# Changing a nanobody against ferredoxin, step by step

The target is ferredoxin.

Target sequence: MGKYKLEHDRPNCIGCGACAAVCPEFWEMVEDGKSDIKGAPTRSDHWQEAEFDEKDFEGNKEAADACPVNVIHITNKETGEKVI

Starting nanobody sequence: QVQLQESGGGLVQAGGSLRLSCAASGGDTDFKAMAWFRQAPGKAREFAAGISSYGRLIDYEDSVKGRFTISRDNAKNTMYLQMNSLKPEDTAVYYCAAPHFFNPLTYLREEGYDYWGKGTQVTVSS

Predicted starting complex, target first:
């Protein structure tokens, strides 16, 4: 169980590719022109959700920061803090 | 109020090296990006190098690529520019910049930055 929750509002993703370039460990571009969190299940609202530990914080934080439409969100599960 | 303070400028012979520092203080200094801009005599202020929060996105103007290295130390709220193999064309006032609200679409442009230092002069003699 990871320390952080990673969420992707995939319906509003515009396919800029920055997240996959910055953090290819977690993000990949797929055939519909949008990005996926690698291996993440898709929720009923078509968002994707995954978890990660501290070692992956920098990569995922920068992926979220680089998104021009701000569709990547990170929550610290231990404190409840919404990081981004 | 956020303040950015450059240091490390000076006069150096062509082929030499300088290391610029930009210390951030006052207010919220957790910037999602920081950048160096430079303004040569008689020219517009232009992007030289930029770095994201953790350095996974780094960009350089073409003329400095391979010679300049940008870095940042978030524990010290300080950004650095290591300038090697300096040329007379590098003579400029160098400005440290940071955004109030990060916009990745304007990251390489002056209008994407809200906080600016006073600048530090770098002069490279022949």
């Amino acid at each position: 169980m990871g320390k952080y929750k990673l969420e992707h509002d995939r319906p509003n993703c515009i396919g800029c590719g920055a997240c996959a370039a910055v953090c290819p460990e977690f993000w990949e571009m797929v055939e519909d022109g949008k990005s996926d969190i690698k291996g993440a299940p898709t929720r009923s609202d078509h968002w994707q959700e995954a978890e990660f530990d501290e070692k992956d914080f920098e990569g995922n934080k920068e992926a979220a920061d680089a998104c021009p439409v701000n569709v990547i969100h990170i929550t610290n599960k231990e404190t409840g803090e919404k990081v981004i | 109020q956020v303040q950015l303070q450059e240091s490390g400028g000076g006069l150096v012979q062509a082929g030499g090296s300088l290391r610029l520092s930009c210390a951030a203080s006052g207010g919220d200094t957790d910037f999602k990006a920081m950048a160096w801009f430079r303004q040569a005599p008689g020219k517009a202020r232009e992007f030289a190098a930029g770095i994201s929060s953790y350095g996974r996105l780094i960009d350089y103007e073409d003329s400095v690529k391979g010679r300049f290295t940008i870095s940042r130390d978030n524990a010290k709220n300080t950004m650095y520019l290591q300038m090697n193999s300096l040329k007379p064309e590098d003579t400029a006032v160098y400005y440290c910049a940071a955004p109030h609200f990060f916009n990745p679409l304007t990251y390489l442009r002056e209008e994407g930055y809200d906080y600016w230092g006073k600048g530090t002069q770098v002069t490279v003699s022949s």

All structures and binding outcomes here were predicted by computer, and none was measured in an experiment.

## Step 1: P104Y

Replacing Pro104 in the nanobody's CDR3 (numbered sequentially along the chain) with tyrosine made predicted binding stronger. The starting design could not be placed reliably on the target. With Tyr104 it could, and the new residue lay against the target's Cys16, Ala18 and Ala66, forming a backbone-to-backbone hydrogen bond with Ala66. Tyrosine offers a broad ring to cover these small side chains and frees the backbone from proline's constraint, either of which may have helped. This variant became the best design so far.

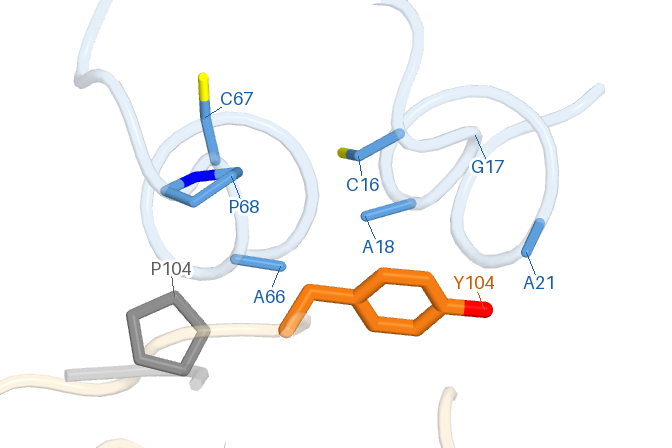
P104Y, with the old side chain in gray, the new one in orange and target residues including Cys16, Ala18 and Ala66 in blue. These views use one predicted model apiece and draw its polar contacts as dashes; the text follows the consensus of the predictions, so the two can differ.

## Step 2: Y104M

With methionine at the same position, predicted binding was much weaker. The model no longer settled on a dependable arrangement, so nothing could be said about what replaced the contacts with the target's Cys16, Ala18 and Ala66. Methionine is hydrophobic but very flexible, and it may have held this part of the loop less firmly. Tyr104 stayed.

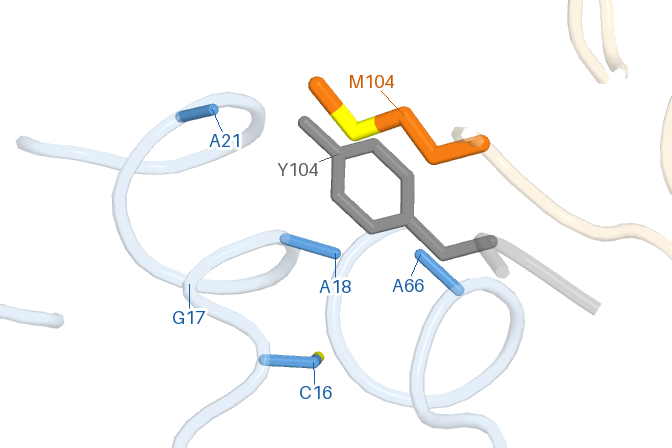
Y104M beside the target's Cys16, Ala18 and Ala66.

## Step 3: L105F

Changing the next CDR3 residue, Leu105, to phenylalanine left predicted binding about the same. Leucine had rested on the target's Pro68, whereas phenylalanine met Cys16. Meanwhile the nanobody's Tyr104 lost both its hydrogen bond and its packing with Ala66. The larger side chain seemed to trade one set of contacts for another, and the change was not kept.

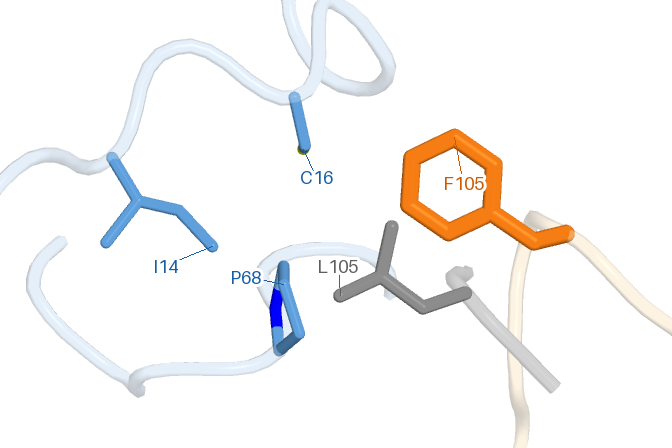
L105F with the target's Ile14, Cys16 and Pro68.

## Step 4: R56T

Predicted binding became much weaker when threonine replaced Arg56 in CDR2. The arginine had formed a salt bridge with the target's Glu25, donated a hydrogen bond to the backbone of Val22, and lain along Val22, Gly59 and Glu62. Its own backbone had also bonded to Glu62. The threonine variant had no trustworthy placement, probably because a short, neutral side chain supplies neither the reach nor the charge for this acidic region. Arg56 was retained.

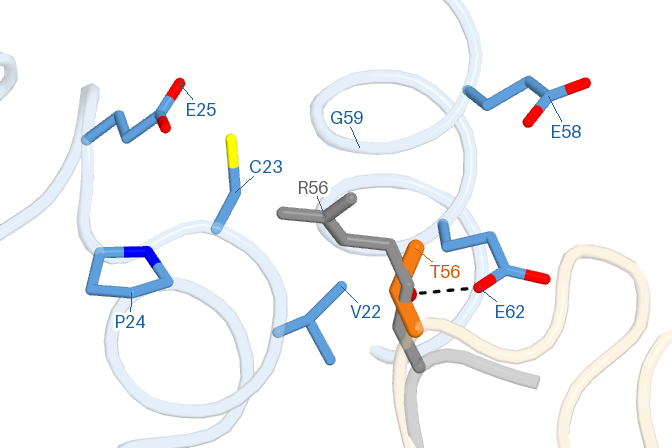
R56T among the target's Val22, Glu25, Gly59 and Glu62.

## Step 5: R56N

Asparagine in place of Arg56 also gave much weaker predicted binding, and the complex was again uncertain. An amide can donate hydrogen bonds, but it sits close to the backbone and cannot form a salt bridge with the target's Glu25. Together with the threonine result, this suggested that polarity alone was not enough here. The best design so far still carried only P104Y.

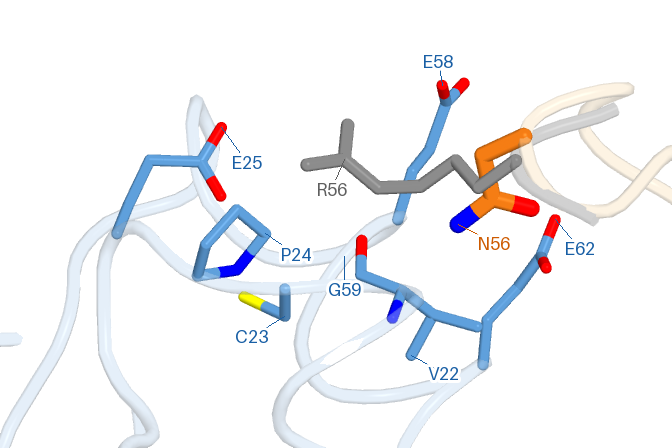
R56N, overlaid on the earlier design's pose, near the target's Val22, Glu25 and Glu62.

## Step 6: Y54N

Swapping Tyr54 in CDR2 for asparagine weakened predicted binding sharply. The tyrosine had leaned against the target's Glu58, Lys61 and Glu62, with a hydrogen bond from its backbone to Glu62. Without it, the nanobody's position became unreliable. Glutamate and lysine have nonpolar stems on which a ring can rest, and asparagine probably offered them too little surface. The change was dropped.

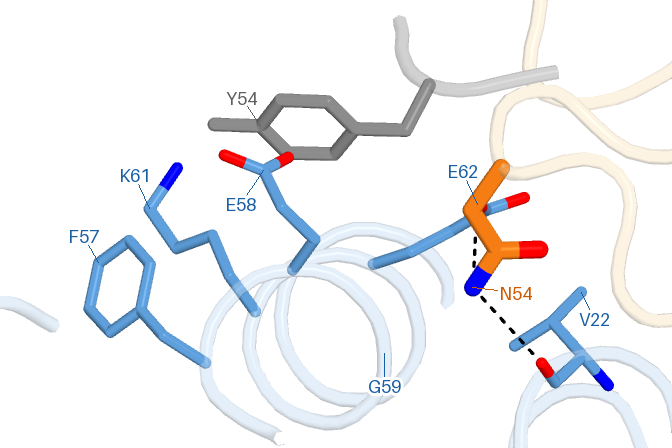
Y54N next to the target's Glu58, Lys61 and Glu62.

## Step 7: Y104V

Valine at position 104 made little difference to predicted binding. It kept contact with the target's Ala18 and Ala66, though it lacked tyrosine's contact with Cys16 and the backbone hydrogen bond to Ala66. Neither that bond nor an aromatic ring therefore appeared essential. Valine's compact, branched shape may have steadied the loop better than methionine did, but the contacts did not settle the matter. The best design so far kept Tyr104.

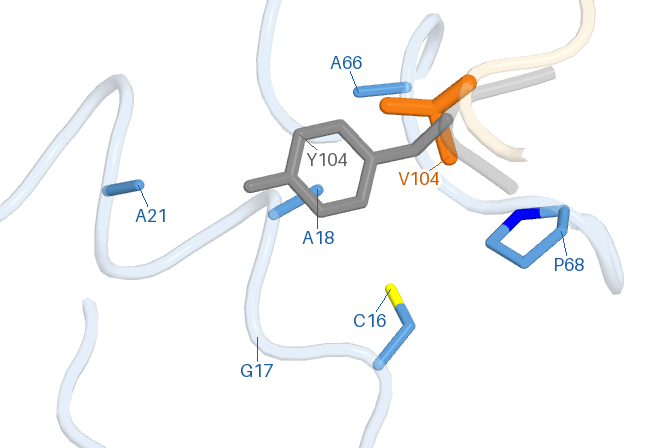
Y104V alongside the target's Cys16, Ala18 and Ala66.

## Step 8: S53K

Lysine in place of Ser53 in CDR2 produced stronger predicted binding. The serine had only grazed the target's Glu62 and Asp65. Lys53 reached Asp65 to form a salt bridge, and its backbone made a hydrogen bond to Glu62. A long, positive side chain plausibly suited this acidic face of the helix, turning a marginal position into a useful one. S53K/P104Y became the best design so far.

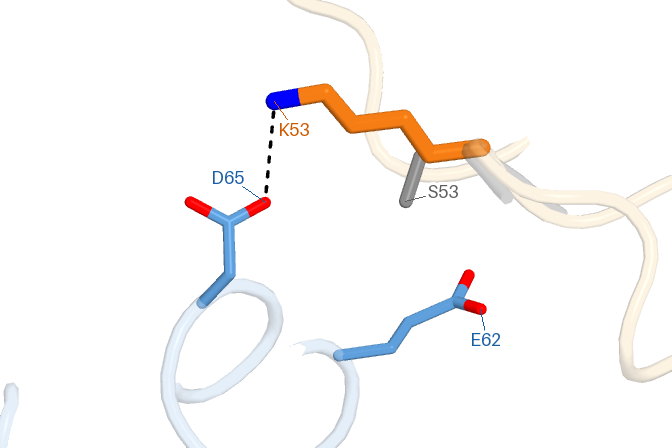
S53K with the target's Glu62 and Asp65, the old binder overlaid on the new pose.

## Step 9: S52K

The same substitution one residue earlier, at Ser52, made predicted binding much weaker. Serine's hydroxyl had formed a hydrogen bond with the target's Glu62, and the lysine variant could not be positioned with any certainty. Although its charge complemented the glutamate, lysine may have been too large for a spot where a small side chain already reached its partner. Ser52 remained.

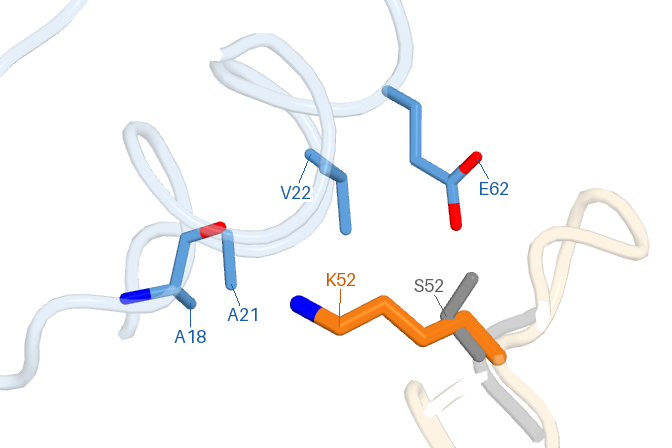
S52K, superimposed on the earlier design's pose, near the target's Ala18, Ala21, Val22 and Glu62.

## Step 10: L57F

Predicted binding grew much stronger when Leu57 in CDR2 became phenylalanine. Leucine had just brushed the target's Ala21 and Val22, while the ring sat firmly against both. New contacts appeared in the nanobody's CDR3 as well: Phe101 met Cys16, and Phe102 met Ala21 and Val22. The larger side chain apparently filled out a hydrophobic cluster shared by the two loops, so the gain may have extended beyond its own contacts. S53K/L57F/P104Y was carried forward as the best design so far.

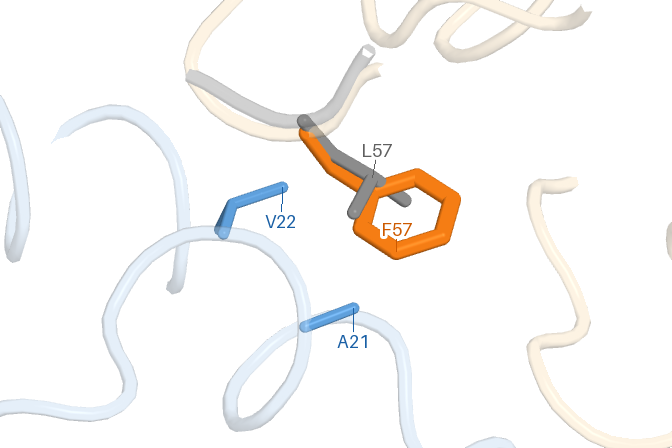
L57F against the target's Ala21 and Val22.

## Step 11: F101L

Turning Phe101 in CDR3 into leucine led to much weaker predicted binding. Phenylalanine had spanned the target's Cys16 and Pro68, which lie in separate loops, whereas leucine touched only Pro68. Both side chains are hydrophobic, so the ring's greater reach and flat face were the likely difference. Phe101 was kept.

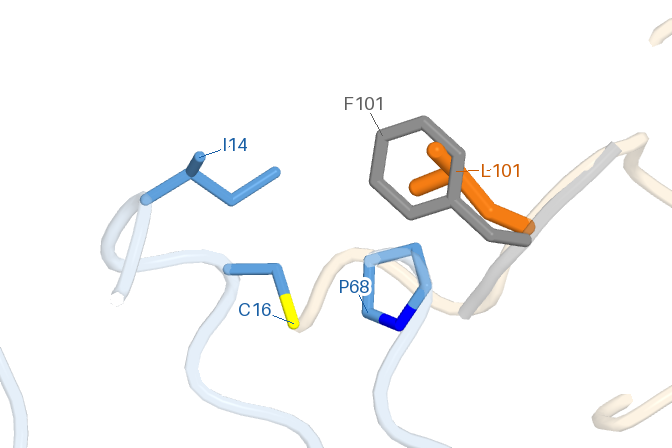
F101L near the target's Ile14, Cys16 and Pro68.

## Step 12: Y54F

Removing the hydroxyl from Tyr54, by changing it to phenylalanine, left predicted binding essentially unchanged. In this design either residue rested against the target's Glu62 and bonded to it through the backbone. Set beside the earlier result with asparagine, this suggested that the ring mattered and the hydroxyl added little. Tyr54 stayed in the best design so far.

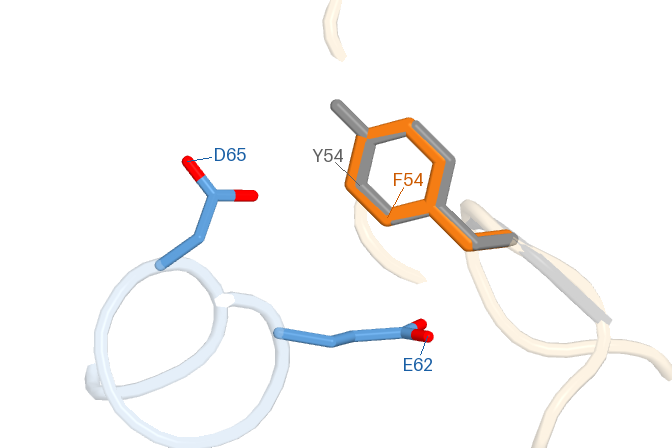
Y54F beside the target's Glu62 and Asp65.

## Step 13: N103G

Glycine at position 103 in CDR3 weakened predicted binding greatly. Asn103 had fitted against the target's Cys16, which glycine scarcely reached. Removing the side chain took away contact surface, and it may also have disturbed the shape of a loop whose neighboring residues held much of the interface. The change was discarded.

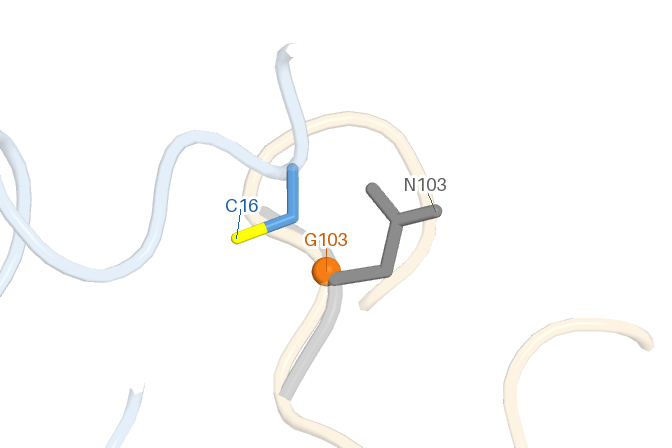
N103G next to the target's Cys16.

## Step 14: F102M

When methionine replaced Phe102 in CDR3, predicted binding was much weaker. The ring had covered Ala18, Ala21 and Val22 on a target helix. Methionine made only glancing contact with Cys16 and Ala18, and the nanobody's Phe101 also came away from Cys16. A slender, flexible chain probably could not cover this patch or support its neighbor as a rigid ring did. Phe102 was left in place.

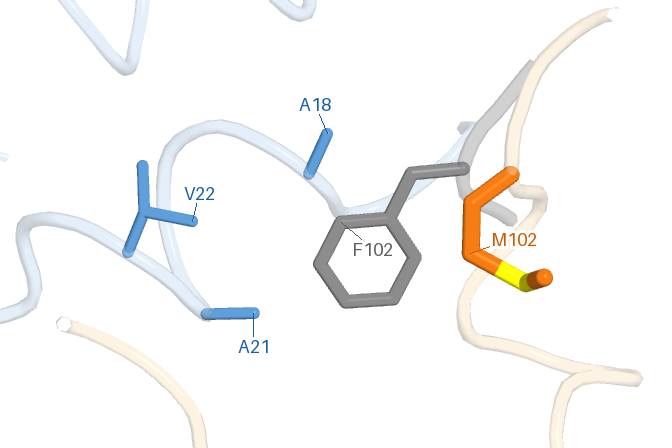
F102M with the target's Ala18, Ala21 and Val22.

## Step 15: K32Y

Changing Lys32 in CDR1 to tyrosine resulted in much weaker predicted binding. Lysine had formed a salt bridge with the target's Asp65 and a hydrogen bond to that residue's backbone, while lying against Asp65 and Ala66. Tyrosine preserved the packing but neither polar interaction, and the nanobody's Lys53 lost its own salt bridge to Asp65.

The nanobody's Asp30 was no longer close to the like-charged Asp65, but any relief from that repulsion was evidently too small to compensate. This site appeared to need a positive charge as well as contact surface, and Lys32 was retained.

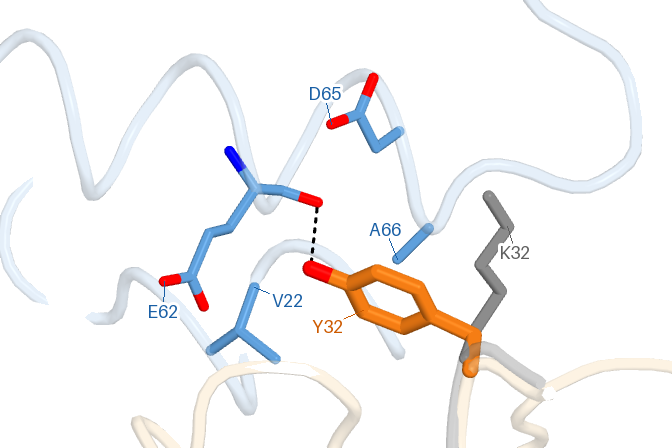
K32Y near the target's Glu62, Asp65 and Ala66.

## Step 16: F57V

With valine instead of Phe57, predicted binding was weaker. Valine still touched the target's Ala21 and Val22, but the nanobody's Phe102 lost its contact with Ala21. Since that contact had also been missing with leucine at position 57, the ring may have helped by seating CDR3 as well as by covering the helix itself. The best design so far kept Phe57.

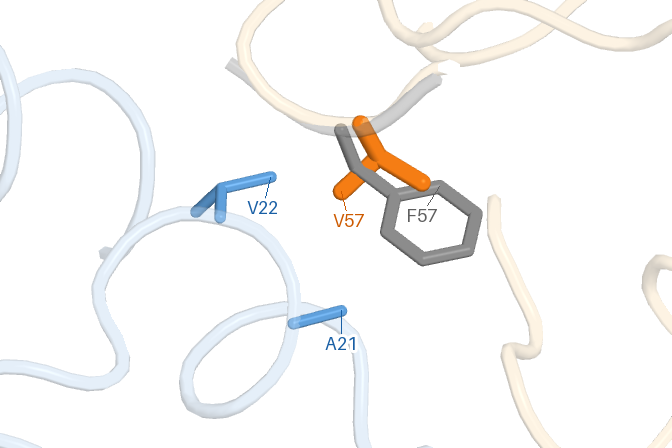
F57V beside the target's Ala21 and Val22.

## Step 17: N103V

Predicted binding was much weaker with valine in place of Asn103. Valine hardly touched the target's Cys16, and the effect spread along the nanobody's CDR3: Phe101 lost Cys16 and Phe102 lost Val22. Neither removing the side chain nor substituting a hydrophobic one of similar size had preserved the fit. Asparagine may have supported a particular loop shape, although the contacts did not show how. It stayed in the design.

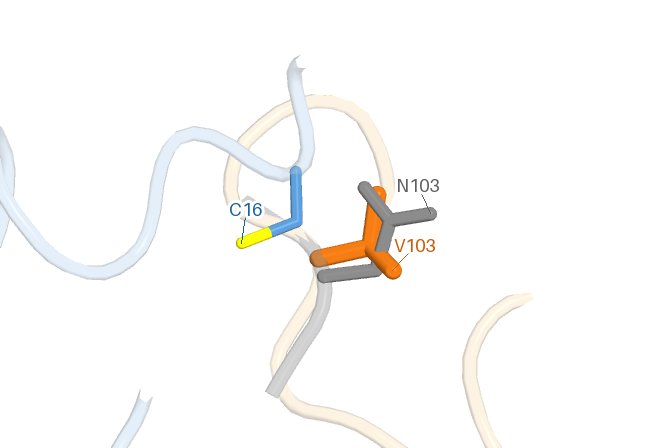
N103V alongside the target's Cys16.

## Step 18: R56N

Asparagine at position 56, now tested with Lys53 and Phe57 present, again made predicted binding much weaker. This time the complex could be modelled, and Asn56 only skimmed the target's Val22, Glu58, Gly59 and Glu62. Arginine's salt bridge to Glu25 and its hydrogen bond to the Val22 backbone were gone, as was the contact between the nanobody's Asn103 and Cys16. The gains elsewhere had not made arginine dispensable, and it was kept.

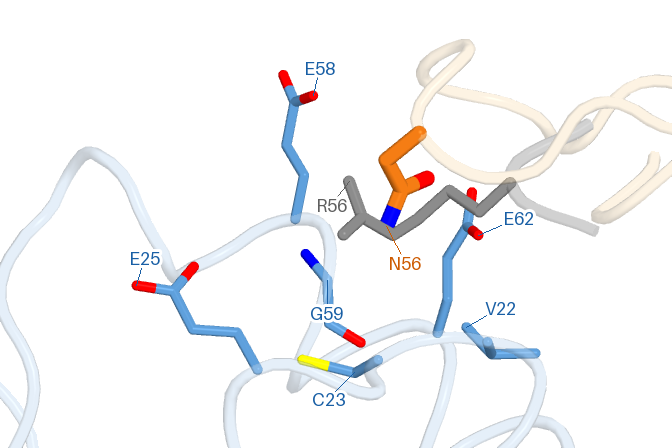
R56N among the target's Val22, Glu25, Glu58, Gly59 and Glu62.

## The resulting design

The best design overall was S53K/L57F/P104Y, with much stronger predicted binding than the starting nanobody and a confidently modelled interface. Tyr104 sat differently than it had at first, lying against the target's Gly17 and Ala21 and making its backbone hydrogen bond with Cys16.

Final nanobody sequence: QVQLQESGGGLVQAGGSLRLSCAASGGDTDFKAMAWFRQAPGKAREFAAGISKYGRFIDYEDSVKGRFTISRDNAKNTMYLQMNSLKPEDTAVYYCAAPHFFNYLTYLREEGYDYWGKGTQVTVSS

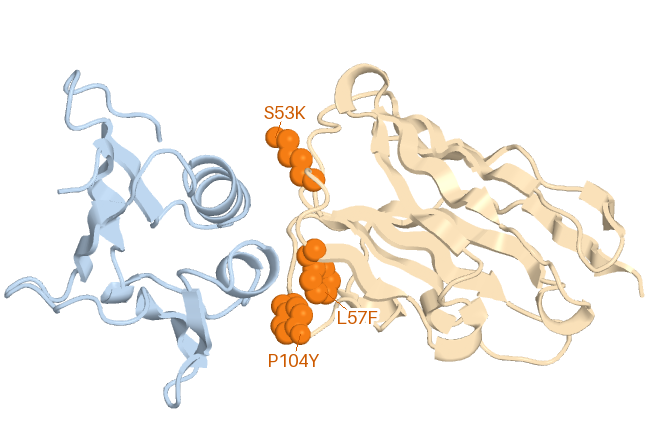
The whole final complex, with ferredoxin in pale blue, the nanobody in pale orange and the side chains that differ from the start as orange spheres.

## What this target wants from a binder

On the target's nonpolar surface, the predictions favored aromatic rings: the nanobody's Phe57 and Phe102 over Ala21 and Val22, with Phe102 also covering Ala18, and Phe101 across Cys16 and Pro68. Asparagine was preferred at position 103, against Cys16. Position 104 accepted tyrosine or valine, and position 105 leucine or phenylalanine.

On the acidic surface, they favored long, positive side chains, with the nanobody's Lys32 and Lys53 reaching the target's Asp65 and Arg56 reaching Glu25. The target's Glu62 was best served by the small Ser52 and by a ring at position 54, either tyrosine or phenylalanine.

The predictions argued against neutral replacements at positions 32 and 56, lysine at 52, glycine or valine at 103, and proline or methionine at 104. They also disfavored giving up the rings at 54, 57, 101 and 102. The additions they rewarded most clearly were at positions 53 and 57, where a side chain that had only just reached the target gave way to a larger one with matching chemistry.